# Fitting a minibinder to a Gemella DUF1617 protein

The site on this DUF1617 domain-containing protein from Gemella posed a mixed chemical problem. Its helices presented nonpolar patches bordered by charges, while a long loop offered acidic side chains and exposed backbone. A binder had to cover the former without leaving polar groups stranded on the latter.

Target sequence: MELKIQNKDLEILLQTVSNLPIKKMKANRGRAKFLKKLQEKLETYIEDRTELAKVYVEYDKDQPKVDSDGNLIYKDNANVDEFIKELNELNTESVIIQGGEYSERYTDFFNDLLELEVELSAYETILIDDILEQFEKGDKE

Starting binder, 73 residues: MDLRSEMREVFKKANSTKDKEELKELYKEFKKLFKEFKEEVYMNEEKDEDNDKAQVYLFQFEYLLRFLEEKLE

Structure prediction before any mutation:
Amino acid sequence: MELKIQNKDLEILLQTVSNLPIKKMKANRGRAKFLKKLQEKLETYIEDRTELAKVYVEYDKDQPKVDSDGNLIYKDNANVDEFIKELNELNTESVIIQGGEYSERYTDFFNDLLELEVELSAYETILIDDILEQFEKGDKE
Amino acid sequence: MDLRSEMREVFKKANSTKDKEELKELYKEFKKLFKEFKEEVYMNEEKDEDNDKAQVYLFQFEYLLRFLEEKLE
């Protein structure tokens, strides 16, 4: 199993998966491993995003500075167009999640997800469909 | 009025108010608007520069939401 997930989708996917009404413990063991991997990738993305933003934006420790209207306060001579470009590149970069030693647990989770009755937002539906398509391709023998 | 403008107006009120009950209501409104704005940005098929700028606005508003959460503490 190998899943490609864009950085910008990691937090939404983590929240969506966390809230799925899964009752089977066999599937929940797979969900737990998937959530752990998503969290690891999300933490790295947040670190990378912070490092990127600090090049352009004034920070107070780990918090970007904003004015009274909530607008970001940029460093002197910051190239805002370049920040926009680099942020978009980072957000659309994909991370890889591989099953490895837990491939069977991931399979248990995704097989249960295929049959799950759940209400999702439009974007959550698109995202989950993409993940399931990737799983189905990787699951073919 | 577009969602960004609404969010800025809500934030300005929330940032200036001294009434905790008003702050709680404005925070709920901001959080709802932010969810709607994220959905709009992610569902937009537009591939031009305006969508790229939206990624910066998402970054900004995520921080503003957390700022308001801390203020409620």
């Amino acid at each position: 199993m190998e899943l490609k997930i864009q950085n910008k989708d990691l937090e939404i996917l983590l929240q969506t998966v966390s809230n799925l009404p899964i009752k089977k413990m066999k599937a929940n063991r797979g969900r737990a491993k998937f959530l752990k991997k998503l969290q690891e990738k999300l933490e790295t993305y947040i670190e990378d995003r912070t490092e990127l933003a600090k090049v352009y934006v004034e920070y107070d420790k780990d918090q970007p500075k904003v004015d009274s209207d909530g607008n970001l306060i940029y460093k002197d001579n910051a190239n805002v167009d370049e920040f926009i470009k680099e942020l978009n590149e980072l957000n659309t970069e994909s991370v890889i999640i591989q099953g490895g030693e837990y491939s069977e647990r991931y399979t248990d989770f995704f097989n249960d997800l295929l049959e799950l009755e759940v209400e999702l937002s439009a974007y959550e539906t698109i995202l989950i469909d993409d993940i399931l398509e990737q799983f189905e391709k990787g699951d073919k023998e | 009025m577009d969602l960004r403008s609404e969010m800025r107006e809500v934030f300005k009120k929330a940032n200036s108010t001294k009434d905790k009950e008003e702050l709680k209501e404005l925070y709920k409104e901001f959080k709802k608007l932010f969810k709607e704005f994220k959905e709009e940005v992610y569902m937009n098929e537009e591939k031009d520069e305006d969508n790229d700028k939206a990624q910066v606005y998402l970054f900004q508003f995520e921080y503003l939401l957390r700022f308001l959460e801390e203020k409620l503490e």

All structures were computed, and every gain, loss or tie in binding was a prediction rather than a measurement.

Binder helix 1 met the target loop at Asp69 and Gly70, and helix 2 lay against target Tyr123. Helix 3 stretched from the target's Phe83, Ile84 and Leu87 to its Pro64 and Val66. Each candidate was made from the running best and compared with it.

## E39P and F59N

Binder Glu39, in helix 2, hydrogen-bonded to the backbone of target Tyr123. Phe59, in helix 3, rested against target Arg49, Ala53, Pro64 and Leu72. The two mutations were predicted to hurt binding severely. No reliable pose emerged, so any explanation is tentative: proline can disrupt a helix, and asparagine cannot replace a phenyl ring's nonpolar surface.

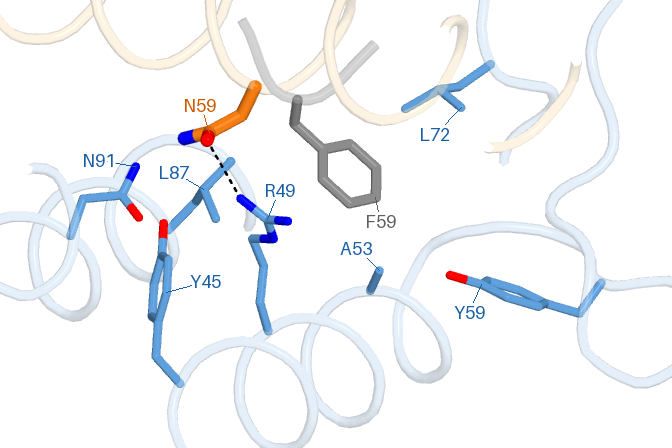
F59N near target Arg49, Ala53 and Leu72, with the old side chain gray, the new one orange and target residues blue. Only one of the repeated predictions is pictured each time, with dashes for its possible hydrogen bonds; a bond that most other predictions lack is treated as absent in the text.

## M43F and Q60M

Binder Met43 touched target Ala122, Tyr123 and Ile126, while Gln60 contacted target Leu72 and hydrogen-bonded to the Gly70 backbone. This candidate fell far below the running best in predicted binding. Phe43 missed Ala122, and Met60 lay along the loop without a hydrogen bond. Binder Phe11 also lost its loop contacts, suggesting that the new side chains disturbed the wider fit.

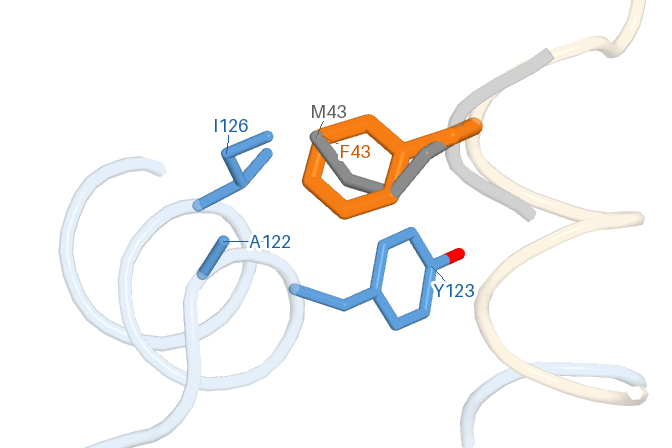
M43F beside target Ala122, Tyr123 and Ile126.

## Y42V and L64F

Binder Tyr42 contacted target Lys8, Ile12 and Tyr123, also bonding to the Lys8 backbone. Leu64, in helix 3, sat against target Val66 and Gly70. The modelled effect was to weaken binding greatly. Val42 reached only Tyr123, and Phe64 found no new partners. Lost coverage or excess bulk beside the loop could have been responsible.

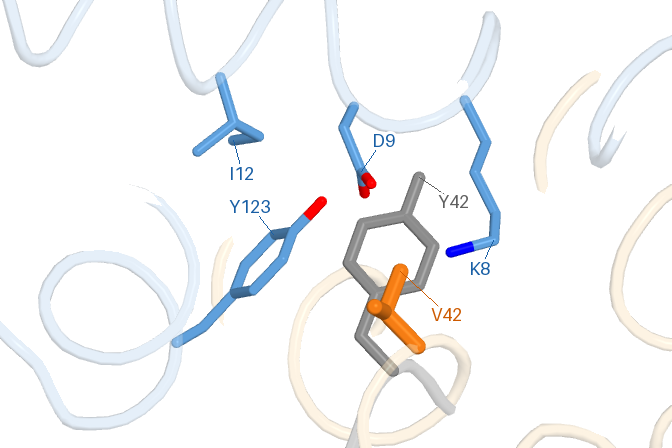
Y42V with target Lys8, Ile12 and Tyr123.

## Q60K and E62S

Binder Gln60 bonded to the target loop's backbone, and Glu62 formed a salt bridge with target Arg49, despite lying near the like-charged target Glu11. With both mutated, the binder was expected to bind less tightly. Lys60 retained only the Leu72 contact, and Ser62 had no stable partner. Giving up both polar interactions probably outweighed any relief from repulsion.

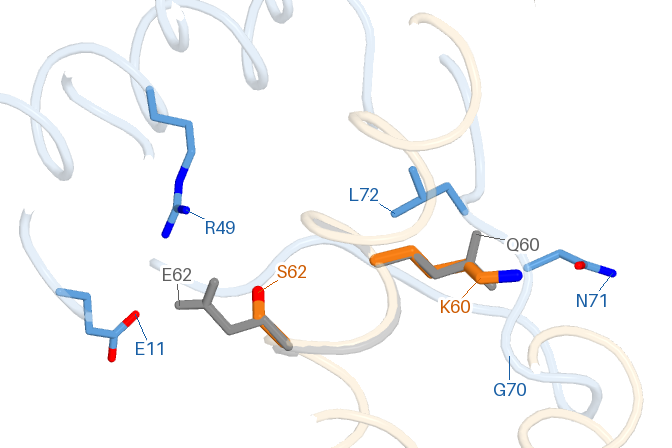
Q60K and E62S with target Glu11, Arg49, Gly70 and Leu72.

## R8H and F11L

In helix 1, binder Arg8 grazed target Asp69 and Asn71, and Phe11 lay over Asp69 and Gly70. Introduced together, the mutations produced a predicted loss in binding. His8 bonded to the Asp69 backbone, but Leu11 only brushed the loop, and binder Val56 left target Leu87. The new bond apparently could not offset the looser packing.

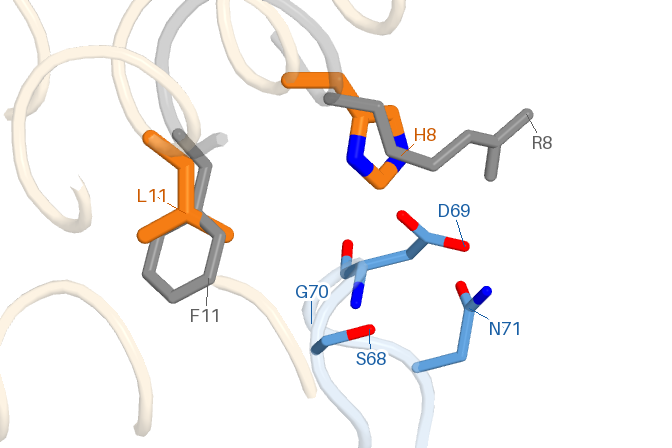
R8H and F11L beside target Asp69, Gly70 and Asn71.

## E46M and D52P

Binder Glu46, in helix 2, had no lasting target contact, while Asp52, in the loop before helix 3, touched target Asn88. Predicted binding moved upward. Met46 reached target Tyr123 and Ile126, the Pro52 backbone hydrogen-bonded to Asn88, and binder Lys53 settled against target Ile84, although Tyr42 lost its bond to target Lys8. Methionine plausibly added nonpolar contact while proline stiffened the binder's loop. Both mutations were carried forward.

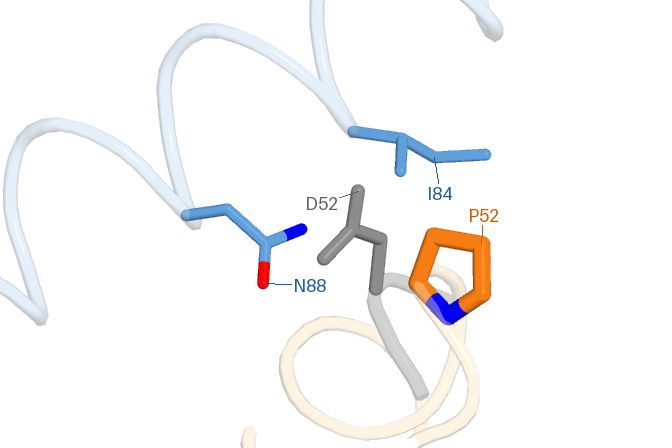
D52P next to target Ile84 and Asn88.

## K12I and Y42H

Binder Lys12 formed a salt bridge with target Asp69, and Tyr42 now rested on target Ile12 and Tyr123. The changes were predicted to help binding. Binder Ile12 kept contact with Asp69, while His42 touched only Tyr123. Since interactions were lost, the contacts did not explain the gain, though an exposed salt bridge is often worth little in water. Both mutations entered the running best.

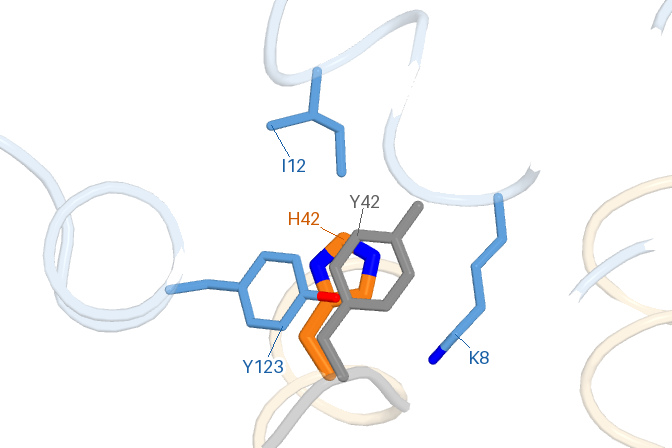
Y42H with target Lys8, Ile12 and Tyr123.

## I12L and E62K

Binder Ile12 touched target Asp69, and Glu62 was paired with target Arg49. This pair of mutations underperformed the running best by a wide predicted margin. Leu12 preserved its contact, whereas Lys62 switched to a salt bridge with target Glu11. As with serine earlier, losing the Arg49 pairing may have been costly, although neither mutation was tested alone.

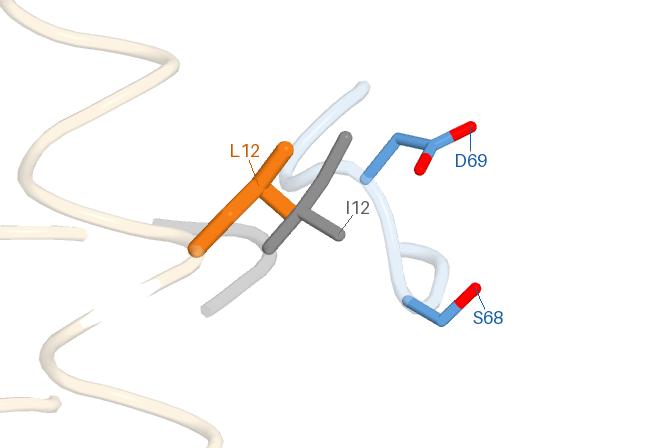
I12L beside target Ser68 and Asp69.

## K53R and E70I

In helix 3, binder Lys53 leaned on target Ile84, and Glu70 hydrogen-bonded to target Gln63. The mutations left predicted binding essentially as it was, and were not kept. Arg53 still met Ile84, presumably through a similar aliphatic stem. Ile70 hardly reached Gln63, suggesting that this hydrogen bond was dispensable.

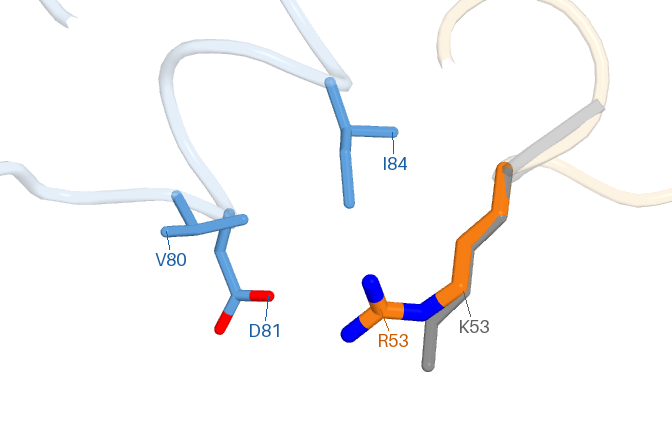
K53R near target Val80, Asp81 and Ile84.

## L64F and E70D

Binder Leu64 contacted target Val66 and Gly70, and Glu70 bonded to target Gln63. The mutated binder was expected to bind much less tightly. Asp70 scarcely touched Gln63. Phe64 kept leucine's partners, but binder Phe11 and Ile12 came off the target loop. Both candidates containing Phe64 had now fared badly, hinting that its ring was too bulky here.

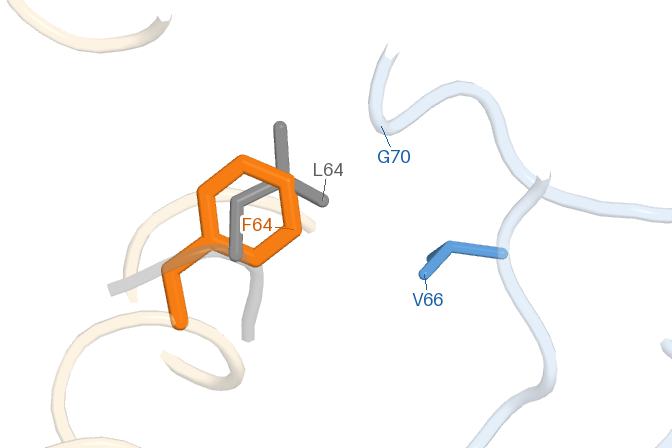
L64F against target Val66 and Gly70.

## F11Q and E70M

Binder Phe11 covered target Asp69 and Gly70, while Glu70 reached target Gln63. Placed in the running best, these mutations produced a large computed loss in binding. Gln11 only skimmed Gly70, and Met70 found no steady partner. Binder Lys35 and Lys38 gained salt bridges, but packing on target Asp69, Ile84 and Leu87 was lost, suggesting a shift into a poorer pose.

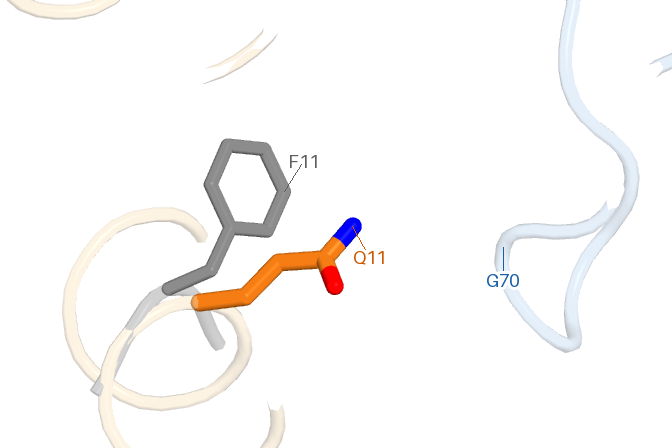
F11Q near target Gly70, with the old binder laid onto the new pose.

## F11N and M43A

Binder Phe11 lay on the target loop, whereas Met43 by now only grazed target Ala122. Predicted binding showed no clear movement, and the running best stayed. Asn11 made slight contact with target Gly70, Ala43 had no regular partner, and binder Ile12 left target Asp69. The contacts did not explain this tolerance, but the phenyl ring was evidently replaceable in this combination.

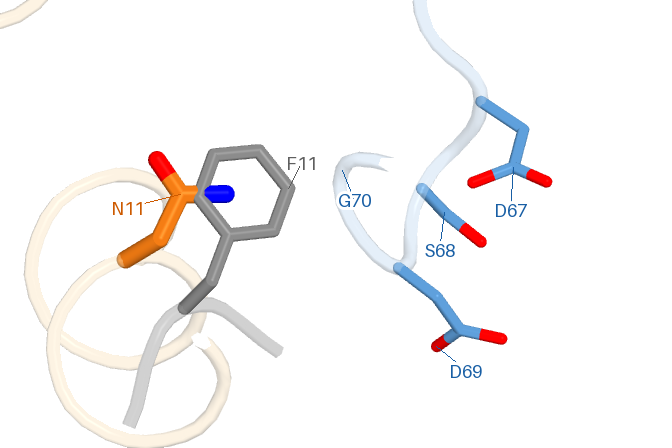
F11N beside target Asp67, Ser68, Asp69 and Gly70.

## R8K and F11L

Binder Arg8 now rested on target Asp69, and Phe11 on Asp69 and Gly70. The changes were predicted to hurt binding badly. Lys8 and Leu11 both made only glancing contact, and binder Ile12 lost Asp69. New hydrogen bonds from binder Glu39 to target Ser121 and Tyr123 apparently could not compensate for loosening helix 1 at several points.

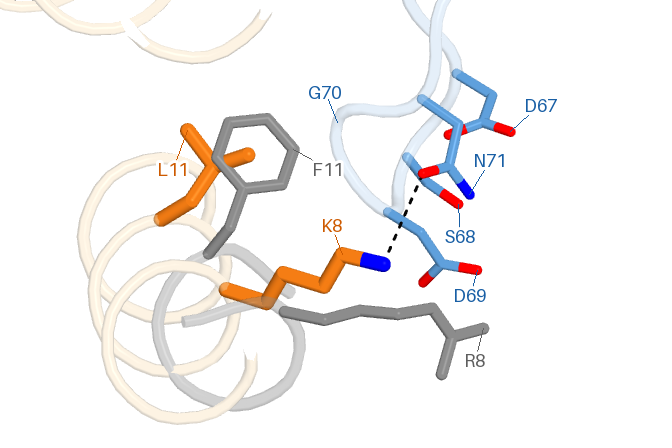
R8K and F11L with target Asp69, Gly70 and Asn71.

## F11L and M43L

Binder Phe11 sat over target Asp69 and Gly70, and Met43 brushed target Ala122. In predicted binding, this candidate trailed far behind the running best. Leu43 reached target Tyr123, but Leu11 had no consistent contact. Packing on target Ile84 and Leu87 disappeared too, as it had with F11Q and E70M, so the damage may have come from displacing helix 3.

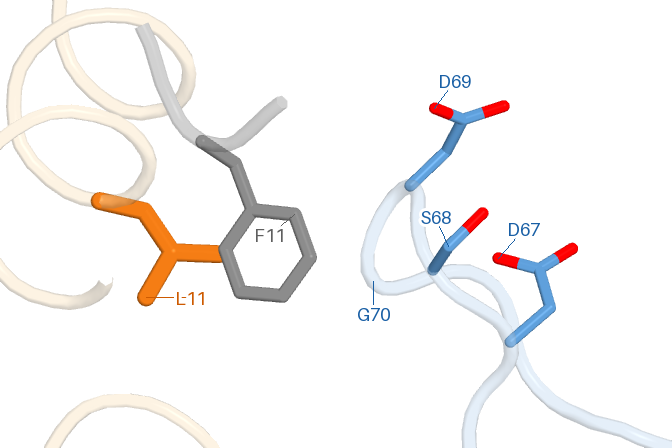
F11L near target Ser68, Asp69 and Gly70.

## F11S and M46W

Binder Phe11 contacted the target loop, and Met46 touched target Ile126. The computed effect was to weaken binding. Ser11 and binder Ile12 no longer held the loop, while Trp46 still met only Ile126. Because similar loop losses had been tolerated with Asn11, the bulky indole may have shared responsibility.

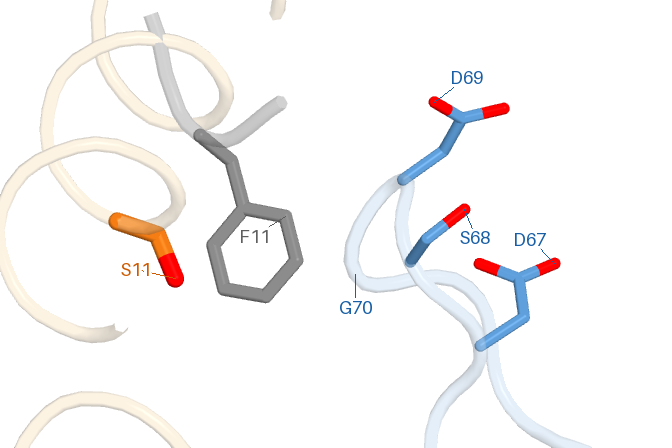
F11S beside target Ser68, Asp69 and Gly70.

## I12V and E70R

Binder Ile12 rested on target Asp69, and Glu70 bonded to target Gln63. With these mutations, the binder was expected to bind about as tightly, and neither was retained. Val12, beta-branched like isoleucine, preserved its contact. Arg70 and binder Tyr63 both lay against Gln63. Tolerance of a charge reversal suggested that binder position 70 did not need an acid.

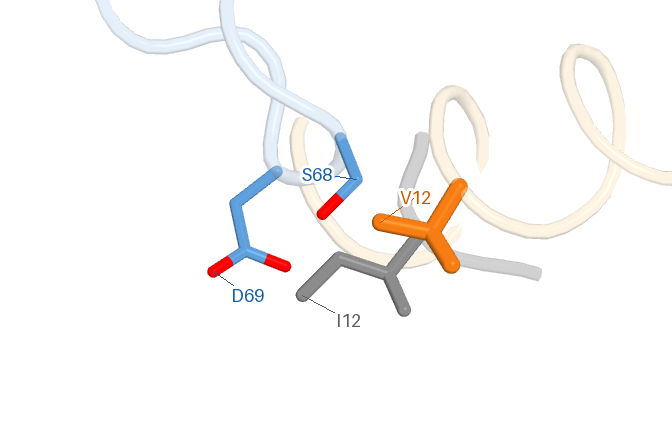
I12V next to target Ser68 and Asp69.

## V56I and E70D

Binder Val56 nestled among target Phe83, Ile84 and Leu87, while Glu70 bonded to target Gln63. Together the mutations produced a predicted drop in binding. Ile56 and Asp70 kept the same partners, so the contacts offered no explanation. An extra methylene may have crowded the patch, or aspartate may have destabilized the binder's helix.

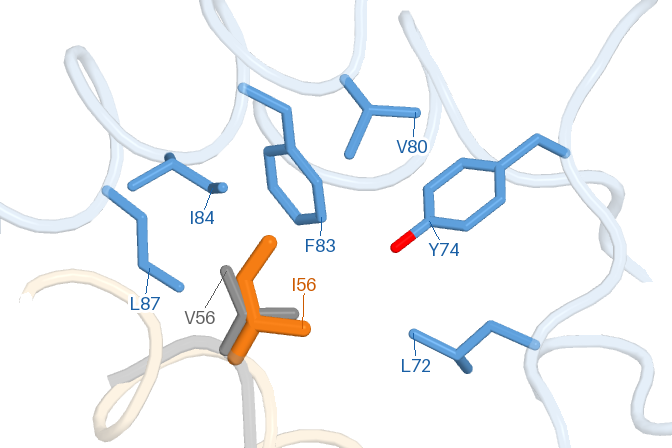
V56I among target Phe83, Ile84 and Leu87.

## E45M and E70P

Binder Glu45, in helix 2, formed a salt bridge with target Lys8, and Glu70 bonded to target Gln63. The predicted direction of binding was flat, leaving the running best unchanged. Met45 lay along Lys8, perhaps trading charge pairing for comparable nonpolar contact. Pro70 lost the target, and was probably tolerated because it sat near the end of the chain.

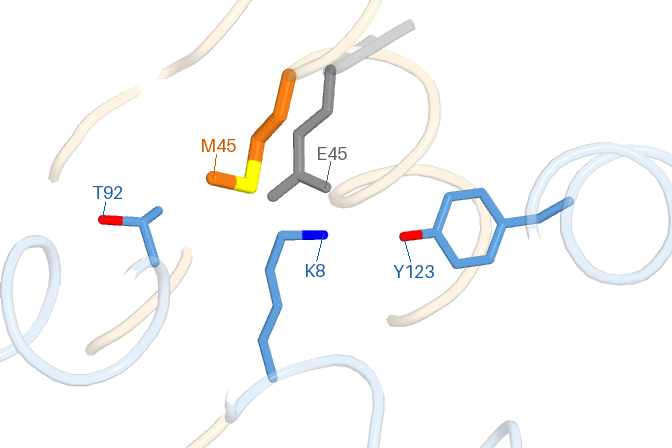
E45M with target Lys8, Thr92 and Tyr123.

## Y63V and L64N

Binder Tyr63 touched target Pro64, and Leu64 lay against target Val66 and Gly70. The changes were predicted to help binding. Val63 kept the Pro64 contact, and Asn64 hydrogen-bonded to the Gly70 backbone. Binder Gln60 moved its own bond to the backbone of target Leu72 and gained packing on Gly70 and Asn71. Smaller side chains probably let helix 3 fit the loop more closely, with amides satisfying its exposed backbone. Both mutations were kept.

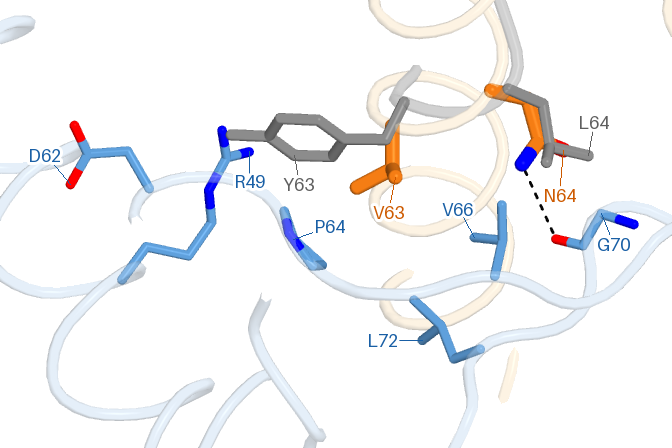
Y63V and L64N with target Pro64, Val66, Gly70 and Leu72.

## What the target wants from a binder

The best design overall carried K12I, Y42H, E46M, D52P, Y63V and L64N. It had a confidently modelled interface and was predicted to bind far better than the starting design.

Final binder: MDLRSEMREVFIKANSTKDKEELKELYKEFKKLFKEFKEEVHMNEMKDEDNPKAQVYLFQFEVNLRFLEEKLE

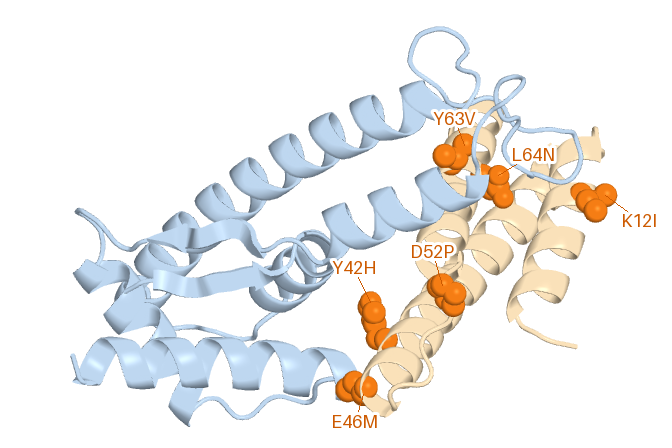
The final complex, with the target pale blue, the binder pale orange and side chains that differ from the start as orange spheres.

Because mutations came in pairs, preferences at single positions remain inferences. The predictions favored an interface centered on binder helix 3, with compact Val56 in the target's Phe83, Ile84 and Leu87 patch, and aromatic Phe59 against target Arg49, Ala53 and Leu72. They also favored acidic Glu62 opposite target Arg49, small nonpolar Val63 at target Pro64, and amides at binder positions 60 and 64 to hydrogen-bond with the target loop's backbone.

Around this core, the preferred binder placed flexible, nonpolar Met46 on target Ile126, the His42 ring on target Tyr123, and the Pro52 backbone beside target Asn88. On helix 1, Phe11 and a beta-branched residue at position 12 suited the target loop, although Asn11 was tolerated alongside Ala43. Binder positions 45, 53 and 70 allowed some latitude.

The predictions argued against leucine at binder position 11, phenylalanine at 64, aspartate at 70, proline in the body of helix 2, and removing the amide at 60 or the acid at 62. Larger side chains and new peripheral salt bridges were no assurance of improvement, especially when packing on the target's loop or hydrophobic patch was lost.